# Binder replacements at the lysine site of a DinB-like protein

A lysine held between two acids of the binder is the most distinctive feature of this site. It belongs to a DinB-like domain-containing protein from an unclassified planctomycete, and the binder is a 73-residue helical miniprotein. Every structure here is a computed model, and every shift in binding is a structure prediction model's estimate from the modelled interface; nothing was measured.

Target sequence: MNPDLLIGRLAVFAPCLRQLLEELDPQDARWRPPDGGWSMLEIVCHLADEEREDFRGRLEFVLGGRQGELAPIDPLGWIESRGYNELDFSRSLERFCLERRRTVGWLRSLKRPDWKATIEHPKLGPISAGDLLASLAAHDALHMRQISSRFHALALRDAPGFSVAYAGAW

Starting design, the first reference: MSREDLERAIREVAEAEKRNGGRITPEVREAFRAAKEIMRALGLTLQNAYKAFRKVFPDPQDASELVRALLLS

Predicted complex (target, then binder):
């Protein structure tokens, strides 16, 4: 595994996402597509909380001497229980960027980390630090796809009486 | 396909998980495939899938982990 390559991809993602989203009208950021999927604001809040409380928290635990216990998480429940769609979009975007900066800075400070070290997940079994790092990078891509689909949905909404078929099918 | 069909399928996931010591094994993933087909046929969102699992798996972390690990994969 090439951790510097993966960490470099993590470092690039947040500023790219900021550039893409920072000028988005807050009402468009809160808009949920007709199928009832998440808004862009909800996606960004999810990214921020997953960073701090899931991926970085588990990486810090497994690579940092396994002090204490891992707090329980409820990423899908947090959408409603933490009121994501009621939060300020600009602050939420900056919060994700701050959390990612903290993760990257911490990862780059590590001296010869043991990427094969594992935590025991009650449902998934052993998960290595390398699995967590790779999964965090993959998680960015999965949610970028989700954000792209929201922009596609906005194009449909904002061009009534016209077709997007010229761009091709999703 | 009905909500009753979905609840039954999710209970089968819970039974498979019990037989496997609470782990997501190939047997659990196979049981989940039936639930996934019903969720797709009903047009459920991630949130509706989460809520359906919460009815069978009362621990919020279990419901979130299962839906994320199995539906988004």
């Amino acid at each position: 595994m090439n951790p510097d390559l993966l960490i470099g991809r993590l470092a690039v993602f947040a500023p790219c996402l900021r550039q893409l989203l920072e000028e988005l009208d807050p009402q468009d950021a809160r808009w949920r597509p007709p199928d009832g999927g998440w808004s862009m604001l909800e996606i960004v809040c999810h990214l921020a909380d997953e960073e701090r409380e899931d991926f970085r928290g588990r990486l810090e635990f497994v690579l940092g001497g396994r002090q204490g216990e891992l707090a329980p998480i409820d990423p899908l429940g947090w959408i409603e229980s933490r009121g994501y769609n009621e939060l300020d979009f600009s602050r939420s975007l900056e919060r994700f960027c701050l959390e990612r900066r903290r993760t990257v800075g911490w990862l780059r400070s590590l001296k010869r980390p043991d990427w094969k070290a594992t935590i025991e997940h009650p449902k998934l079994g052993p998960i290595s630090a390398g699995d967590l790092l790779a999964s965090l990078a993959a998680h960015d891509a999965l949610h970028m796809r989700q954000i792209s689909s929201r922009f596609h949905a906005l194009a449909l909404r904002d061009a009534p009486g016209f077709s997007v078929a010229y761009a091709g099918a999703w | 396909m009905s909500r009753e069909d979905l609840e039954r399928a999710i209970r089968e996931v819970a039974e498979a998980e019990k037989r496997n010591g609470g782990r997501i094994t190939p047997e659990v993933r196979e049981a989940f495939r039936a639930a996934k087909e019903i969720m797709r046929a009903l047009g459920l969102t991630l949130q509706n899938a989460y809520k359906a699992f919460r009815k069978v798996f009362p621990d919020p972390q279990d419901a979130s982990e299962l839906v994320r690990a199995l539906l988004l994969s």

The lysine is the target's K123. In the starting model, binder residues E17 (helix 1) and D62 (helix 4) formed salt bridges with it, while I24, in the loop after helix 1, paired with it backbone to backbone. Helix 3 lay along the target's W38, L76 and I79. Helix 4 reached D74 and L76 through S64, and the acids E50 and D54 through R68. Each mutant below is compared with the reference of its moment.

## 1. E17D/L46V/Q47I/S64Y

This mutant was less likely to bind than the reference, by the model, and was not carried forward. D17 kept the salt bridge with target K123. On helix 3, V46 lost L46's contact with W38, while I47 gave up Q47's H-bond to the backbone of L76 but touched W38 and I79. On helix 4, S64 had H-bonded to D74 and to the backbone of L76; Y64 instead packed against I73, P75 and L76. Losing those polar links may have cost more than the ring's contacts returned, though four replacements were made together.

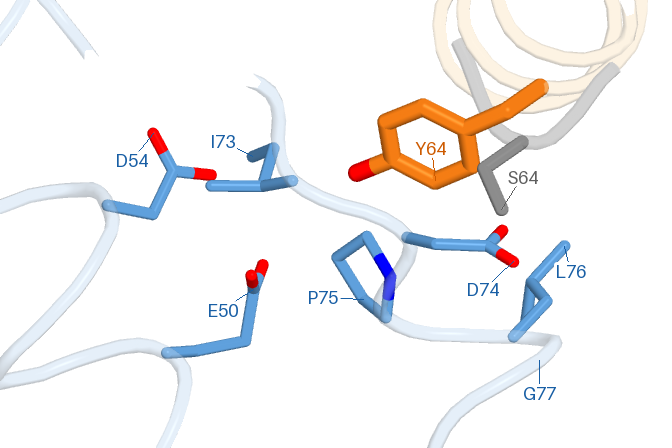
Close-up of S64Y, with the old side chain in gray, the new one in orange and target residues including D74, P75 and L76 in blue. The close-ups each come from a single predicted structure, whose polar contacts are dashed; some don't hold up in repeat predictions, and the text doesn't count them.

## 2. I24V/L46F/D62E/L66Y

A large predicted loss followed, and the reference stayed. The model could not place this mutant reliably, so its new contacts are unknown. In the reference, I24 and L66 lay against target K123, D62 formed a salt bridge with it, and L46 met W38. V24 and E62 were mild changes that kept the nonpolar or acidic character; the bulkier aromatic F46 and Y66 may have fitted poorly, but nothing separates the four.

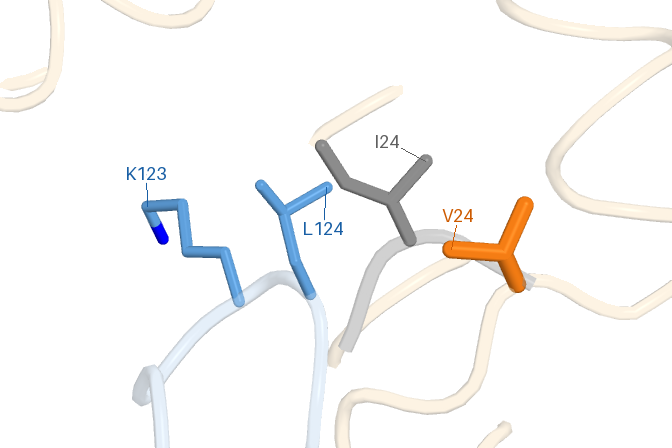
Close-up of I24V, laid onto the earlier design's pose, with target residues K123 and L124.

## 3. E17M/G22I/R54E/Q61M

By the model, this mutant was far less likely to bind, so the reference was unchanged. No trustworthy placement came out. E17 had formed a salt bridge with target K123, and Q61 on helix 4 had touched P72 and I73 and H-bonded to the backbone of I73. G22, in the loop, and R54, at helix 3, had made only marginal contact. Methionine at 17 removed a negative charge facing a lysine, a plausible part of the loss that the grouping leaves unproven.

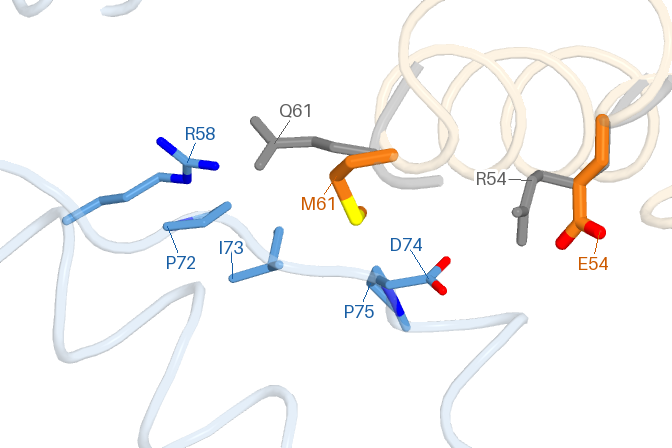
Close-up of Q61M and R54E, laid onto the earlier design's pose, with target residues including R58, P72, I73 and D74.

## 4. E17W/R23A

Again the predicted loss was large, and the reference held. E17 had paired with target K123. R23, in the loop, had formed a salt bridge with E120, H-bonded to the backbone of P122 and lain against K123 and G125. Neither W17 nor A23 carries a charge, so both salt bridges became impossible, which probably contributed. The model gave no dependable pose to show what replaced them.

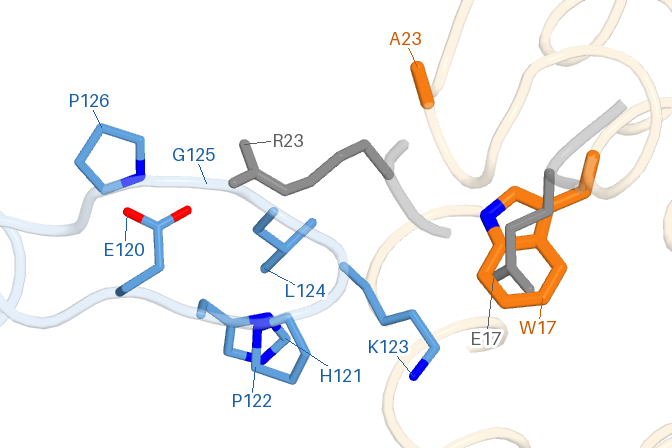
Close-up of R23A and E17W, with target residues including E120, P122, K123 and G125.

## 5. Q61K/E65L

This mutant was about as likely to bind as the reference, by the model, and was not adopted. On helix 4, K61 still touched target P72 but lost Q61's contact with I73 and the H-bond to its backbone. E65 had formed a salt bridge with R58 and an H-bond to H121; L65 packed against H121, K123 and L124 instead. Elsewhere, D62 lost its salt bridge with K123, while T45 and Q47 gained contacts. The new nonpolar contacts may have offset the lost polar ones.

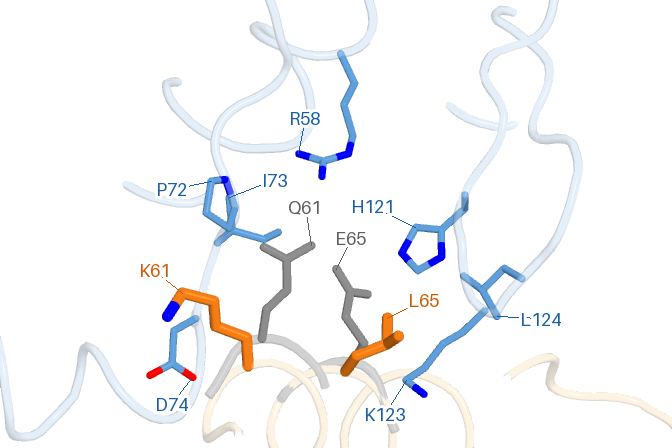
Close-up of E65L and Q61K, with target residues including P72, I73, H121 and K123.

## 6. G22L

This single replacement brought a large predicted loss, and the reference remained. G22 sat in the loop between helices 1 and 2, just within reach of target P122 and K123. With L22, the model no longer settled on a pose. Glycine has no side chain, so leucine's bulk, or the loss of backbone freedom, may have disturbed the loop beside K123.

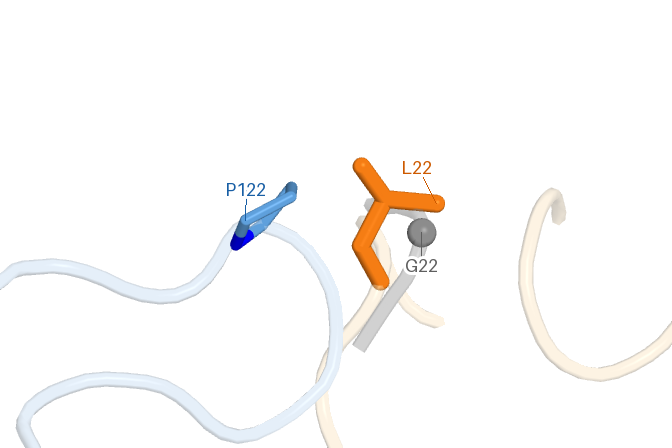
Close-up of G22L, laid onto the earlier design's pose, with target residue P122.

## 7. Q47M/E65D

The model predicted a gain, and this mutant became the new reference. On helix 3, M47 gave up Q47's H-bond to the backbone of target L76, kept I79 and added W38. On helix 4, D65 lost E65's salt bridge with R58 and H-bond to H121, but packed against H121 and K123. L46 also gained contact with L76. Nonpolar methionine probably suited the tryptophan better than glutamine did, though the share of each replacement is unknown.

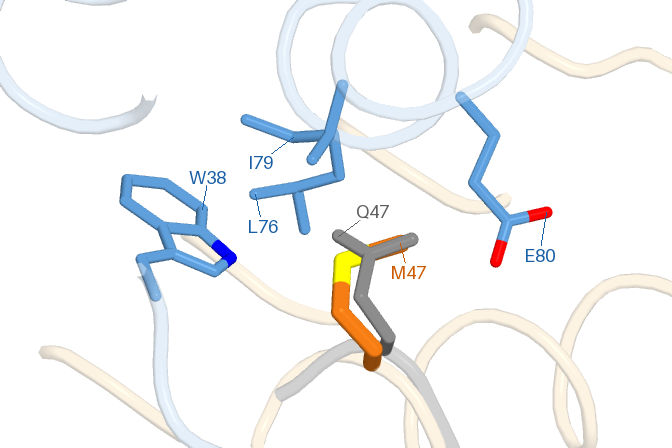
Close-up of Q47M, with target residues W38, L76, I79 and E80.

## 8. L46P/M47E/F57L/D65E

Here the mutant was far less likely to bind, by the model, leaving the reference as it was. L46 had touched target W38 and L76, M47 had touched W38 and I79, and D65 had touched H121 and K123. F57, in the loop before helix 4, made no steady target contact. No reliable pose emerged. Proline commonly disrupts helices, so P46 is a likely contributor, but not an isolated one.

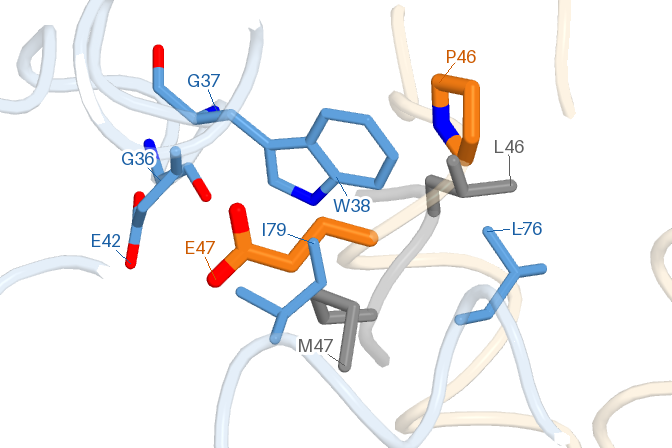
Close-up of M47E and L46P, with target residues including W38, L76 and I79.

## 9. G22L/R23Y/L46F/Q61S

A steep predicted drop left the reference in place. Y23 could not keep R23's salt bridge with target E120, S61 was shorter than the Q61 that had reached the backbone of I73, and F46 replaced a leucine set against W38 and L76. The pose was too uncertain to read. Since G22L alone had brought a large loss in the earlier reference, it may have been enough here too.

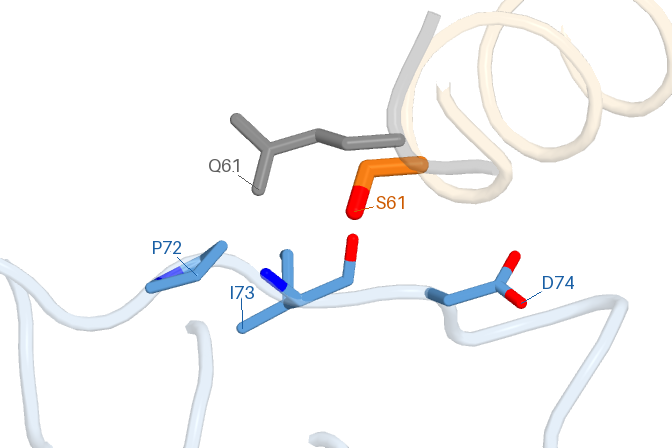
Close-up of Q61S, laid onto the earlier design's pose, with target residues P72, I73 and D74.

## 10. L46I

On its own, this replacement gave a predicted gain, and the mutant became the reference. Position 46 lies on helix 3, and I46 kept both of L46's contacts, with target W38 and L76. Leucine and isoleucine are equally nonpolar and similar in size, differing in where they branch. The contacts therefore do not explain the improvement.

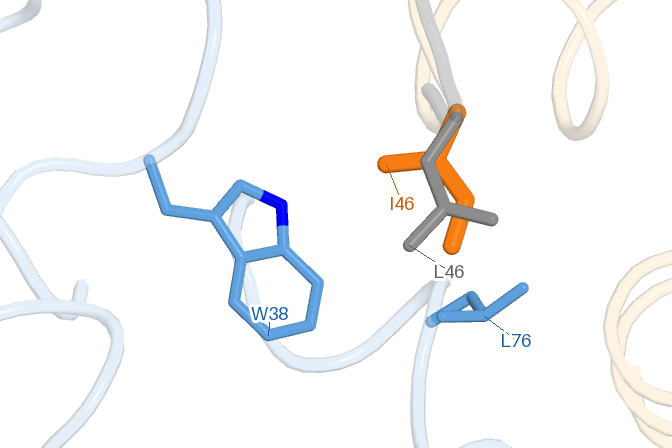
Close-up of L46I, with target residues W38 and L76.

## 11. R29G/K51R/R54F/D62E

The model put this mutant far below the reference, which was kept. K51 on helix 3 had formed a salt bridge with target E80, and D62 on helix 4 one with K123. R51 and E62 preserved those charges. R54 had only grazed D74, and R29, on helix 2, had no steady target contact. With no confident placement, the contacts cannot explain the loss; glycine's tendency to loosen helices is one possibility.

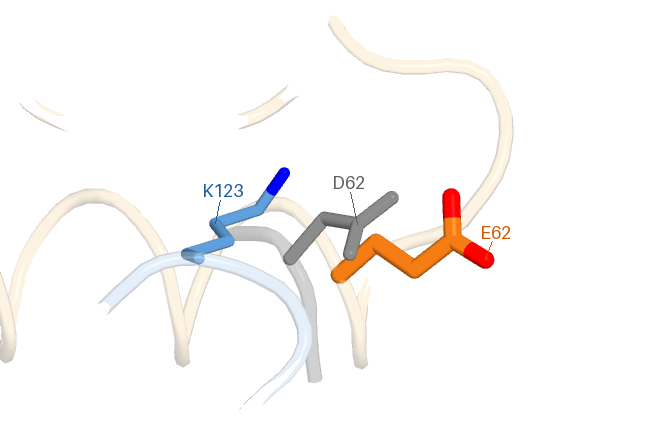
Close-up of D62E, laid onto the earlier design's pose, with target residue K123.

## 12. R23E/I24E

Two loop replacements together produced a large predicted loss, and the reference stood. R23 had formed a salt bridge with target E120 and H-bonded to the backbone of P122; I24 had packed against K123 and paired with it through the backbone. E23 put a negative charge where a positive one had faced E120, so repulsion probably contributed. The model found no firm pose for the mutant.

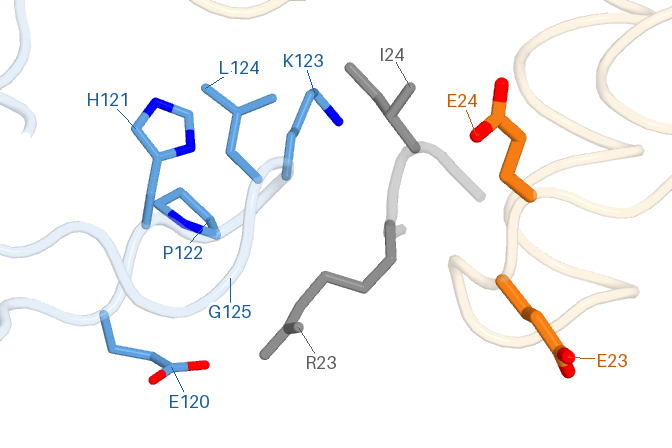
Close-up of R23E and I24E, laid onto the earlier design's pose, with target residues including E120, P122 and K123.

## 13. I10V/F32L

Predicted binding was essentially unchanged, and the reference was retained. I10 on helix 1 and F32 on helix 2 had no steady contact with the target, and neither did V10 or L32. Both replacements stayed nonpolar and away from the interface, which fits the flat result.

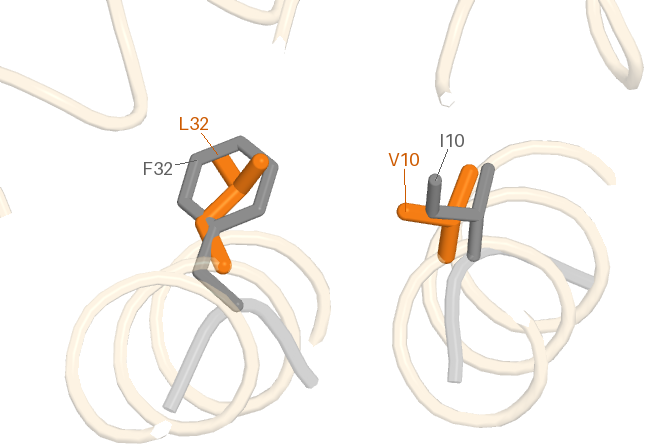
Close-up of I10V and F32L, with no target residue close enough to be drawn.

## 14. R8K/I46P/S64Q/D65E

This mutant was much less likely to bind, by the model, and the reference did not change. I46 had touched target W38 and L76, S64 had H-bonded to D74 and to the backbone of L76, and D65 had lain against H121. R8, on helix 1, had no steady contact. The modelled placement was unreliable. As before, proline within helix 3 is a reasonable suspect, though S64Q and D65E came with it.

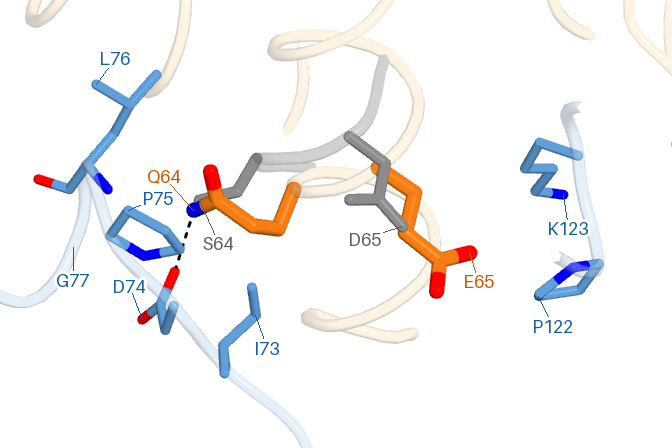
Close-up of S64Q and D65E, with target residues including D74, L76, P122 and K123.

## 15. I46V/L66I/V67F/R68E

The predicted loss was large, and the reference was kept, although this time the contacts could be read. V46 kept target L76 but lost W38, I66 drew back from K123, and F67 still packed against L76. R68, on helix 4, had formed salt bridges with E50 and D54; E68 instead brought like charge close to E50. That reversal is the likeliest cause, but not a proven one. A new salt bridge between R54 and D74 did not rescue the mutant.

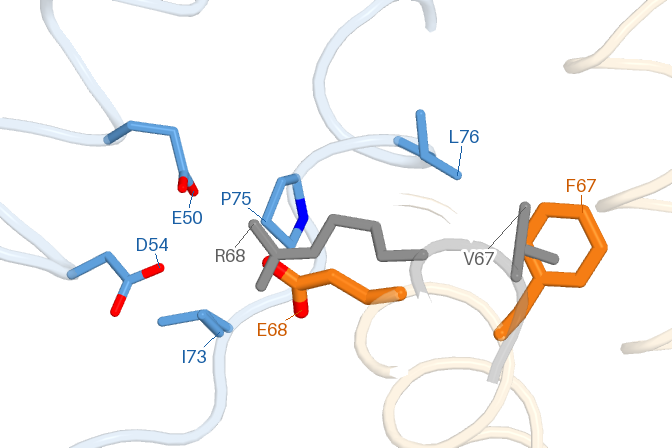
Close-up of R68E and V67F, with target residues including E50, D54, P75 and L76.

## 16. L6F/I10V/F32L/L72S

The model predicted a gain, and this mutant became the reference. None of the four positions, on helices 1, 2 and 4, touched the target steadily before or after. G22 gained a backbone H-bond to target K123, while I46 lost W38 and S64 lost its packing on L76. I10V/F32L had been neutral as a pair in the same reference, so the gain seems to depend on L6F, L72S or both. The contacts do not show why.

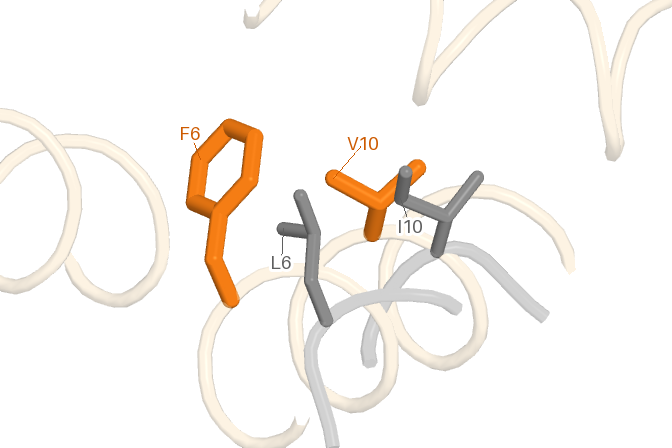
Close-up of L6F and I10V, with no target residue close enough to be drawn.

## The final design

The last reference was the best design overall. It was far more likely to bind than the starting design, by the model, with a confidently predicted interface.

Final sequence: MSREDFERAVREVAEAEKRNGGRITPEVREALRAAKEIMRALGLTIMNAYKAFRKVFPDPQDASDLVRALLSS

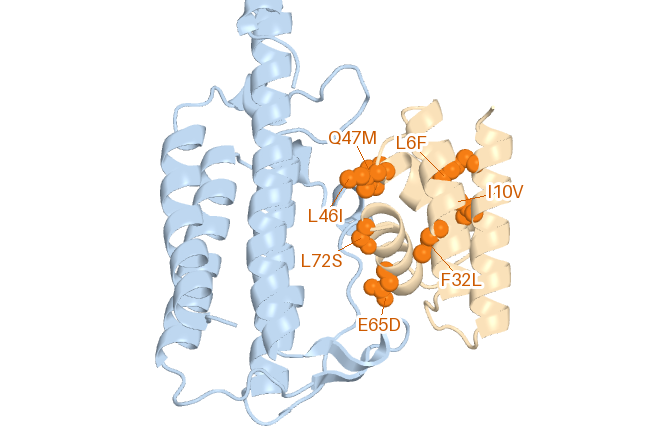
The whole final complex, with the target in pale blue, the binder in pale orange and the side chains that differ from the start as orange spheres.

## What this target wants from a binder

The predictions favored acids facing K123: E17 and D62 both bridged it in the final model. Every replacement at either position came in a losing group, even where the charge was kept. Beside them, G22 carried the firmest warning, since leucine alone brought a large loss. R23 and I24 are best kept as a basic and a nonpolar residue; acids there failed together.

Along helix 3, the W38, L76 and I79 surface favored nonpolar side chains. Isoleucine at 46 was the one gain isolated to a single position; proline there appeared only in large losses. Methionine at 47 belonged to a winning pair. Y50, never varied, H-bonded to D74, and K51 bridged E80.

On helix 4, S64 suited D74 and the backbone of L76, whereas tyrosine and glutamine appeared only in losing groups. R68 matched the acids E50 and D54, so an acid there is best avoided. Positions 61 and 65 looked more tolerant: K61 with L65 was neutral, and D65 shared in a gain. Finally, residues away from the target still mattered to the prediction, for reasons the contacts leave open.